# Editing a minibinder against an ACT domain-containing protein

The target was an ACT domain-containing protein from an Actinomycetota bacterium.

Target sequence: MREFTVTLANRPGQLAQLAKLLADHGVHLESLAAVALDGESIVRFLPQEPGLARRALDEAGLHYEEHPVLDTFVHGNTDALVELTEQLARAGVNIESMYLLHTNAEGRHFALIVDDTEAARSTLGT

Starting binder: SSGRRAVVIQFPLSDDPEEVEEILSYTGEKLREIGDPELLALFERFAAVARRAAASGSQADFRELMRVGDELFRKLVEVAS

The predicted pose of the binder on its target:
């Protein structure tokens, strides 16, 4: 699973224009988030079709970055989430972002962006 | 890594109403901590469109969700900076 990031101009409608571009190329989104960080406005999204997303962005002349994403499952509720964060902390892994992907009767899937993906995978057994 | 200050709006794109409500609840809690009335009004509109988009699955509702989400995000950036 890959996270794409696109920096937007701070003008009305830029997010909607990006979403339309992706939809016009047949890209389906698992997740989308708008992020303001250090004076920049960034859209982060998780396409089901990363190849189509790359084509759409390349054809539009947009710059983008790709980041690995961990899909991790947390059983139950609050205590299990706290334990997840403590496990990563003990391994020296910093959580940079966390998004809810899916909920079911057994728990929740989260998308994690971390500073050390391989250490996180090893720690979480994913 | 140092503490990063990020302002985030996650868009609920699921057709499952329970997943939509969980994403909206998480965002709503963060926005209520800020307490700006115009921001909260925009969030309520965003939430209403998100619920409609999940129910309809239509392109028009998806476009409206992106439009209202853009307005919400821009207001959030303004009041949080």
């Amino acid at each position: 699973m890959r996270e794409f990031t696109v920096t937007l101009a701070n003008r009305p409608g830029q997010l909607a224009q990006l979403a339309k571009l992706l939809a016009d190329h047949g890209v389906h989104l698992e997740s989308l988030a708008a992020v303001a960080l250090d004076g920049e406005s960034i859209v982060r999204f998780l396409p089901q079709e990363p190849g189509l997303a790359r084509r759409a962005l390349d054809e539009a002349g947009l710059h983008y970055e790709e980041h690995p994403v961990l899909d991790t499952f947390v059983h139950g509720n609050t205590d299990a989430l706290v334990e997840l964060t403590e496990q990563l902390a003990r391994a020296g892994v910093n959580i940079e972002s966390m998004y809810l992907l899916h909920t079911n009767a057994e728990g929740r899937h989260f998308a994690l962006i971390v500073d050390d993906t391989e250490a996180a995978r090893s720690t979480l057994g994913t | 890594s140092s503490g990063r200050r990020a302002v985030v709006i996650q868009f609920p794109l699921s057709d499952d109403p329970e997943e939509v409500e969980e994403i909206l609840s998480y965002t709503g809690e963060k926005l209520r901590e800020i307490g700006d009335p115009e921001l909260l009004a925009l969030f309520e509109r965003f939430a209403a469109v998100a619920r409609r988009a999940a129910a309809s699955g239509s392109q028009a509702d998806f476009r409206e969700l992106m439009r209202v989400g853009d307005e919400l995000f821009r207001k959030l950036v303004e009041v949080a900076s």

Every structure and every effect on binding described here was computed, and none was measured.

1. The first mutant, R4Q/R5K/F11R, scored far below the starting design. The binder's loop residues R4 and R5 had only grazed the target, whereas F11 had rested against target L15 and L32 and shared a backbone hydrogen bond with L32. The mutant could not be placed reliably, so its contacts were unknown. A charge on that hydrophobic patch was the likeliest cause, though the three edits were not separated. The starting design remained the running best.

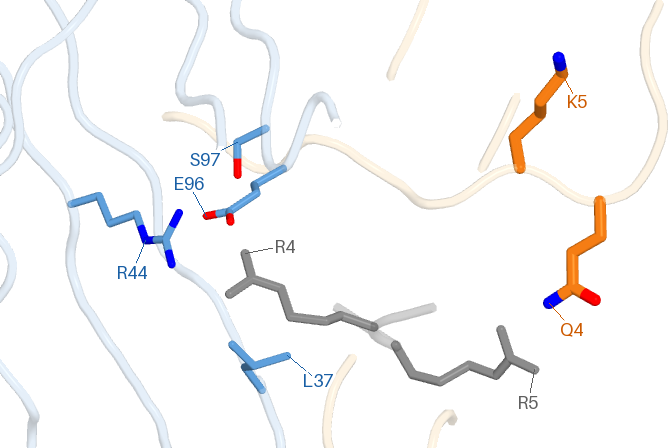
R4Q/R5K, overlaid on the starting pose near target L37, R44, E96 and S97, with old side chains gray, new ones orange and target residues blue. Only one of the repeated predictions is pictured each time, with dashes for its possible hydrogen bonds; the discussion ignores those that don't recur across predictions.

2. R4K was predicted to be tolerated. The binder's arginine had brushed target L37, and the lysine lay against target D38. Both side chains are long, flexible and positive, which may explain why the exchange mattered so little. Like every edit that merely tied the running best, it was not carried forward.

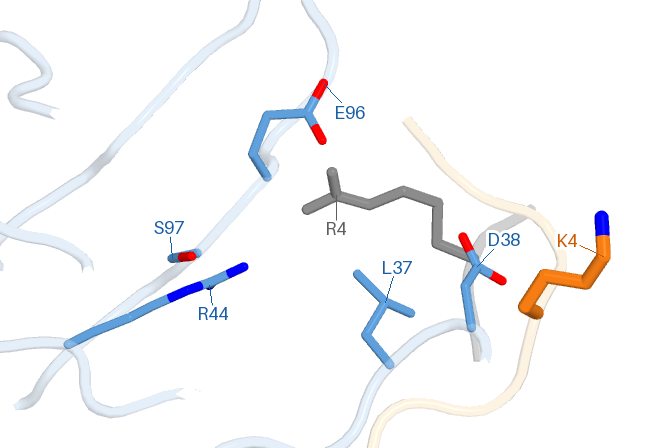
R4K beside target L37, D38, R44, E96 and S97.

3. M66F, in the binder's third helix, left predicted affinity about the same. Methionine had touched target L15, A16, A19 and L32. Phenylalanine kept only A19 and L32, while elsewhere binder A6 met target L37. This nonpolar surface seemed to accept a rigid ring as readily as a flexible chain.

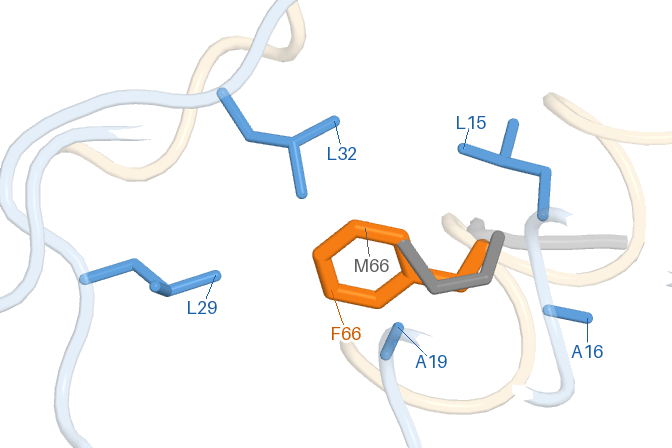
M66F with target L15, A16, A19, L29 and L32.

4. E22Q, in the binder's first helix, scored level with the running best. The neutral amide gave up glutamate's salt bridge to target R108 but preserved the packing against target L100 and the hydrogen bond to T103. The charge pair apparently added little, as is common when water competes for both partners.

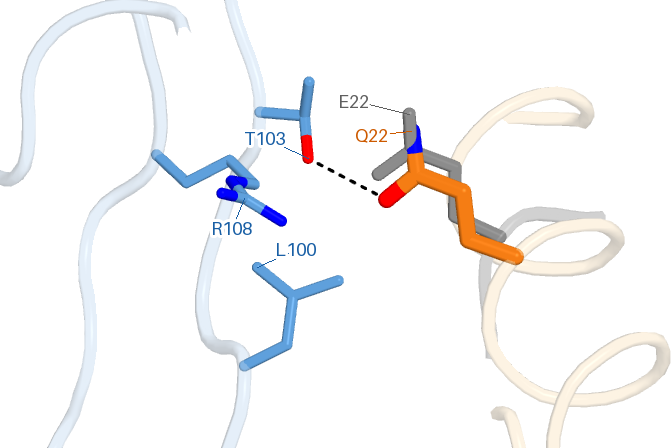
E22Q among target L100, T103 and R108.

5. E19V, in the same helix, was favored by the calculation. Glutamate had leaned on target H102 and hydrogen-bonded to it and to the backbone of T103. Valine replaced those bonds with packing against target L100, H102 and T103, while binder M66 lost touch with target L15 and L32. One reading was that the hydrogen bonds had not repaid the cost of stripping water from a carboxylate, so a nonpolar side chain suited the spot better. This mutant became the running best.

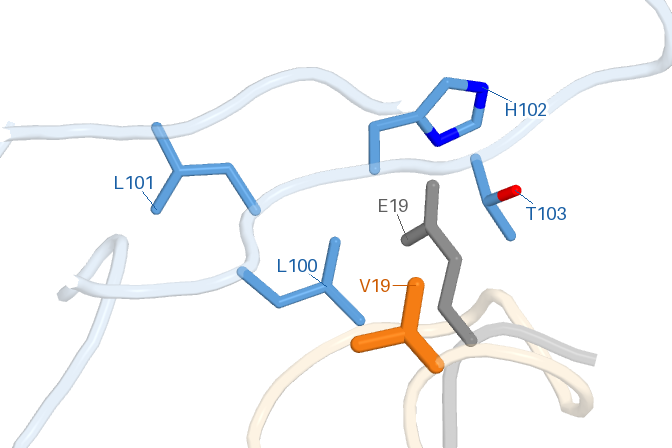
E19V facing target L100, L101, H102 and T103.

6. With R74M, in the binder's third helix, predicted affinity hardly moved. Arginine had hydrogen-bonded to the backbone of target R11 and rested on P12. Methionine lay along target N10, R11 and P12, and binder D70 gained hydrogen bonds to the backbone of target Q14, L15 and A16. Those gains may have offset the lost bond.

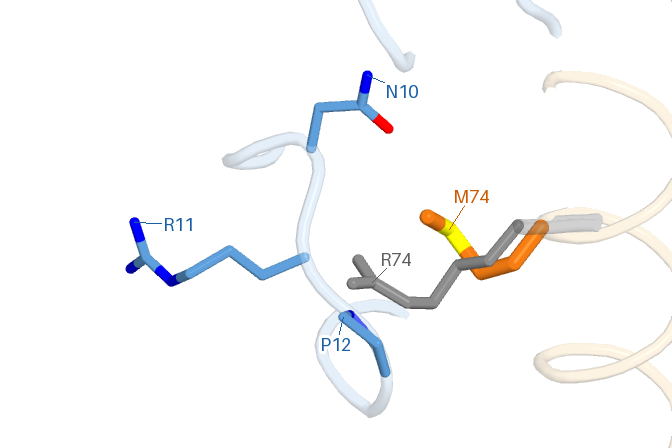
R74M next to target N10, R11 and P12.

7. Q10H, on the binder's first strand, increased predicted affinity. In the starting design, glutamine had contacted target Y99 and the backbone of L100, but in the running best it only skimmed these and target S31, L32 and A33. Histidine settled against A33. Its flat ring probably covered that small side chain better than a flexible amide could. Q10H joined E19V in the running best.

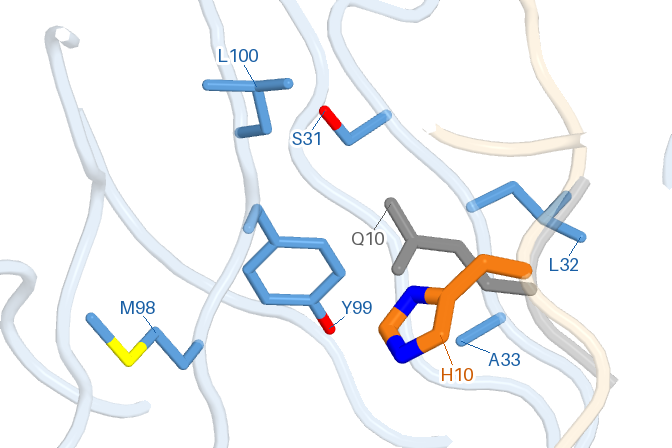
Q10H with target S31 to A33 and M98 to L100.

8. M66F, tried again in this new background, was neither favored nor disfavored. Methionine now reached only target A16 and A19. Phenylalanine held both and added L32, while binder R74 stopped packing against target R11. Whether the ring narrowed the contact, as before, or widened it, as here, the prediction stayed much the same.

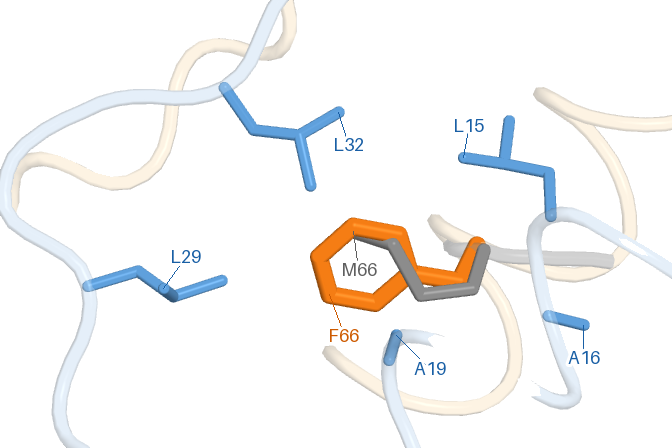
M66F in the Q10H/E19V background, near target L15, A16, A19, L29 and L32.

9. The charge reversal R74E was predicted to be tolerated. Glutamate stayed against target P12 and hydrogen-bonded to the backbone of G13 instead of R11. Binder D70, in turn, shifted its hydrogen bond from the backbone of target G13 to that of A16. With positive, neutral and negative side chains faring alike, binder position 74 appeared to need no particular charge.

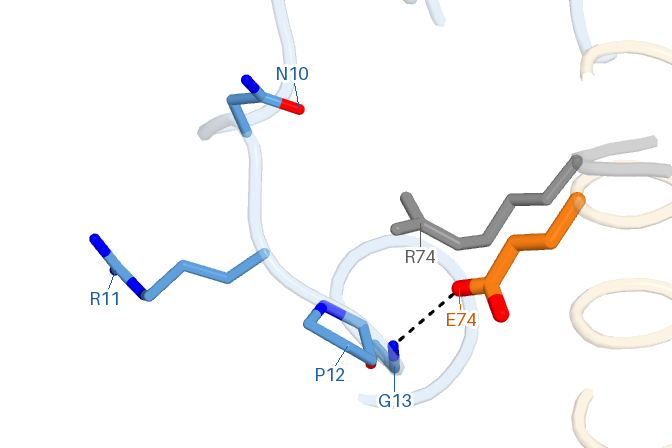
R74E alongside target N10, R11, P12 and G13.

10. L13N, in the loop after the binder's first strand, sharply decreased predicted affinity. Leucine had nestled against target L29 and S31. Asparagine traded that packing for a hydrogen bond to the L29 backbone, and binder M66 regained contact with target L32. Since the two side chains are broadly similar in shape, the loss of nonpolar surface was a plausible cause. Leucine was retained.

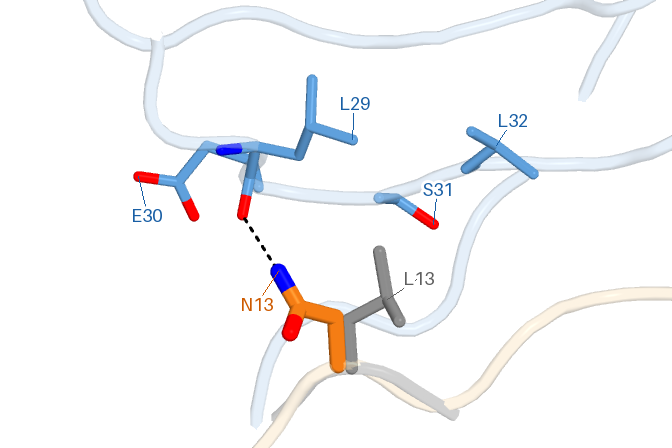
L13N beside target L29, E30, S31 and L32.

11. H10N scored below the running best. Where the binder's histidine had sat against target A33, the smaller asparagine made only glancing contact with target L32 and A33. Both amides had now fared worse than histidine, supporting the inference that the ring filled this space better. Histidine stayed.

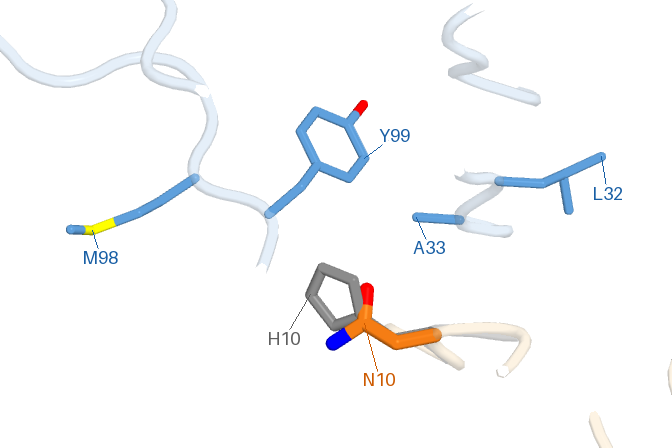
H10N near target L32, A33, M98 and Y99.

12. V19A made no appreciable difference to predicted affinity. Alanine kept valine's contact with target L100 but lost H102. Elsewhere, binder S14 and D16 gained hydrogen bonds to the backbone of target L101 and T103, respectively, binder A6 met target L37, and binder R74 lost its bond to target R11. The gains may have compensated, or the benefit of E19V may have come mostly from removing glutamate.

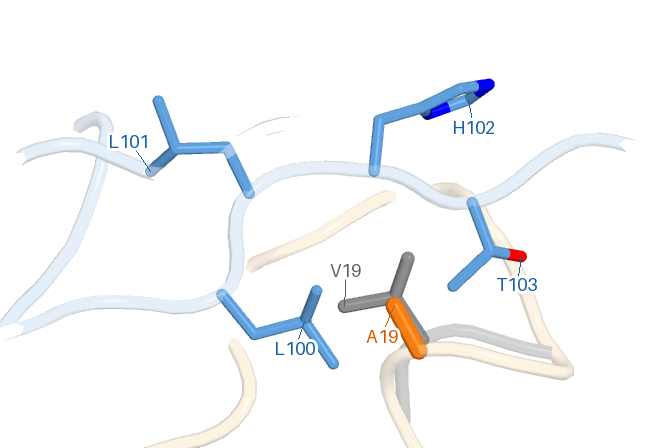
V19A opposite target L100, L101, H102 and T103.

13. R4E scored about the same as the running best. The binder's arginine had been only loosely associated with target L37 and D38, and glutamate put a negative charge close to that aspartate. Any repulsion seemed inexpensive, perhaps because a loop at the edge of an interface can move and water screens its charges.

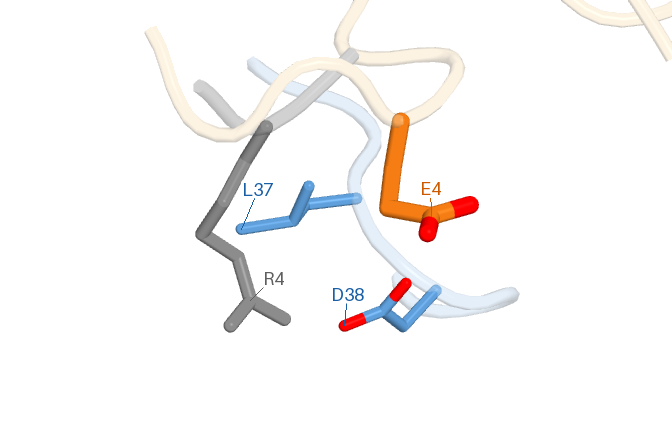
R4E next to target L37 and D38.

14. I9T, on the binder's first strand, was predicted to be tolerated. This residue engaged target A34 through a hydrogen bond between backbones, and threonine preserved it. Like isoleucine, threonine branches at its beta carbon and suits an extended strand, which probably helped keep the pairing intact.

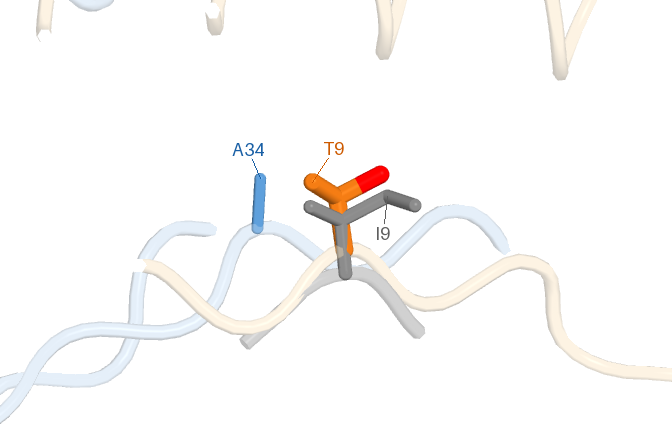
I9T across from target A34.

15. I9F was disfavored by the calculation and was dropped. The backbone bond to target A34 survived, so the direct contact did not explain the result. Elsewhere, binder F73 lost target S41 and binder R74 lost target R11, while binder A6, H10 and D16 gained contacts with target L37, Y99 and H102, respectively. The bulky ring may have shifted the binder's third helix in a way the smaller threonine had not.

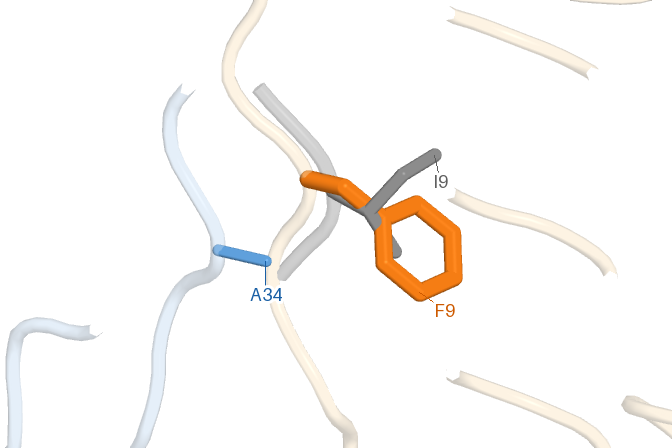
I9F across from target A34.

16. Predicted affinity was far lower with L13F. Phenylalanine kept leucine's contacts with target L29 and S31 and even added L32. Binder M66 gained target L15, while binder R74 lost its hold on target R11. These changes did not readily explain so large a drop. Taken with L13N, the result suggested that the site needed leucine's size and shape as well as its hydrophobicity. Leucine again stayed.

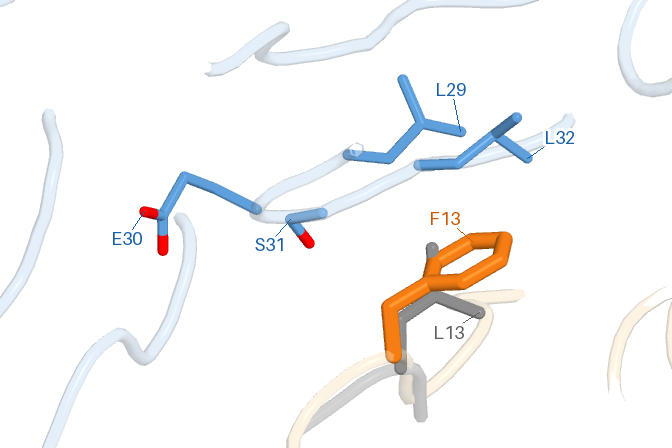
L13F with target L29, E30, S31 and L32.

17. E18R, in the binder's first helix, was predicted to be neutral. Glutamate had scarcely reached target T103, and arginine merely brushed T103 and N104. Binder R74 lost its hydrogen bond to the backbone of target R11 without evident cost. Binder position 18 was probably too peripheral for its charge to matter.

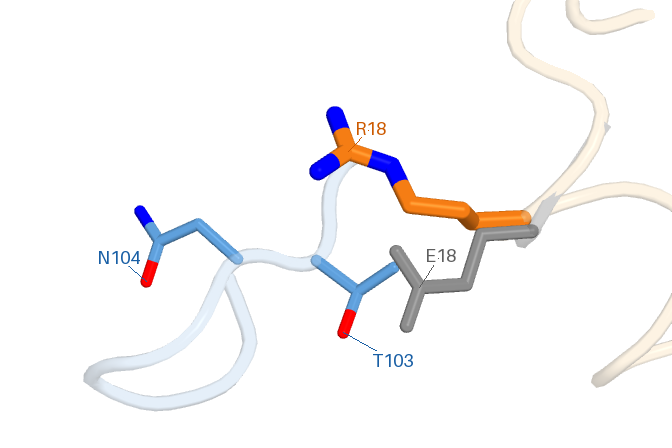
E18R near target T103 and N104.

18. A6K/D70E/R74H was predicted to be advantageous. Binder A6 had only grazed target A36 and L37, whereas lysine stretched along V35 and L37, despite approaching the like charge of target R44. In the binder's third helix, E70 kept aspartate's packing against target G13 and L15 and extended its hydrogen bonding from the G13 backbone to that of Q14, L15 and A16 as well. A target helix began there, and a helix's first turn offers unpaired NH groups that the longer acid could plausibly reach more easily. Binder H74 gave up arginine's contacts with target R11 and P12 and found no lasting replacement, while binder H10 gained target Y99. No edit was tested alone, so none could take the credit, and all three entered the running best.

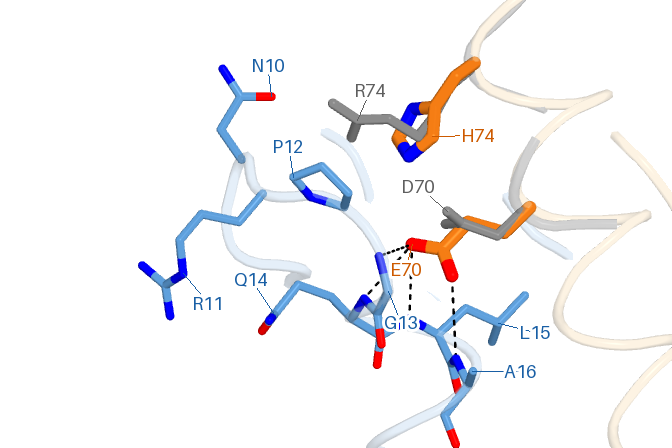
D70E/R74H along the target segment from N10 to A16.

19. K6R/F11Y/E70L was predicted to be severely damaging and was discarded. Binder K6 had lain along target V35 and L37, F11 against target L15 and L32, and E70 against the target backbone from G13 to A16. No dependable bound arrangement emerged for the mutant. Leucine's side chain could not accept glutamate's hydrogen bonds, and tyrosine would have brought a hydroxyl to a nonpolar patch. Either might have caused the loss, and a contribution from K6R could not be excluded.

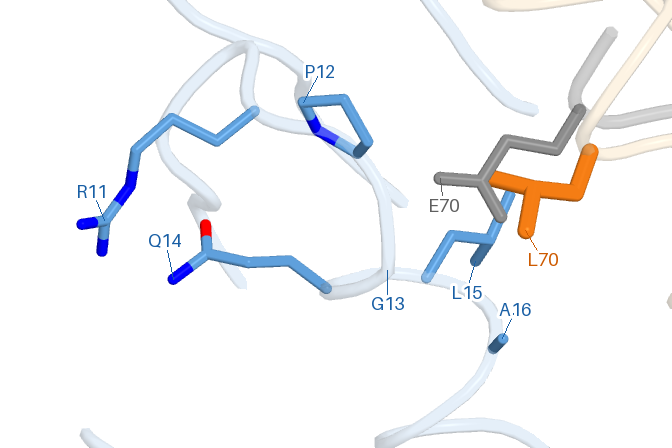
E70L along the target segment from R11 to A16.

The best design overall was mutant 18, which carried A6K/Q10H/E19V/D70E/R74H. Its predicted affinity was far higher than that of the starting design, and its interface was modelled with confidence.

Final binder: SSGRRKVVIHFPLSDDPEVVEEILSYTGEKLREIGDPELLALFERFAAVARRAAASGSQADFRELMRVGEELFHKLVEVAS

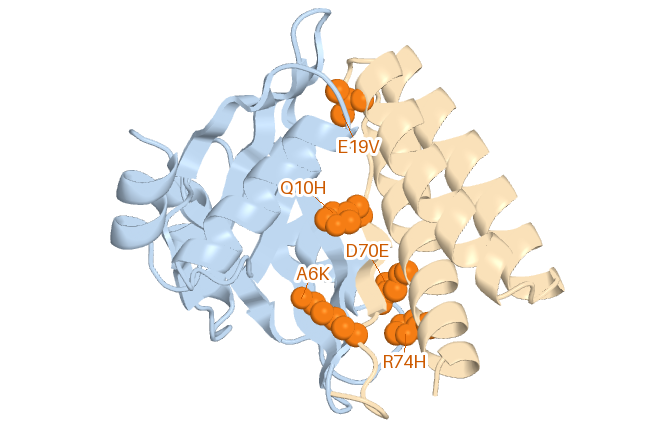
The whole final complex, with the target pale blue, the binder pale orange and side chains that differ from the start as orange spheres.

The predictions favored a binder built around strand pairing, with the backbones of binder V7, I9 and F11 bonded to target A36, A34 and L32. Nonpolar side chains surrounded this pairing: binder V8 on target V35, F11 on target L15 and L32, L13 on target L29 and S31, and F73 across target A34 to A36 and S41. The evidence was strongest for leucine at 13, since F11 changed only alongside other edits, and V8 and F73 were never varied.

Around that core, the calculation preferred histidine at binder position 10, over target A33 and Y99, and a small nonpolar residue at 19, against target L100. It accepted either beta-branched residue tried at 9. The favored combination also placed glutamate at 70, facing the backbone at the start of the target helix, and lysine at 6, along target V35 and L37. Binder positions 4, 18, 22, 66 and 74 tolerated the single edits tried without gaining from them.

The predictions argued against asparagine or phenylalanine at binder position 13, a bulky ring at 9, an amide at 10 and glutamate at 19. Less certainly, because the evidence came from combined edits, they also argued against adding polarity at 11 or removing the acid at 70.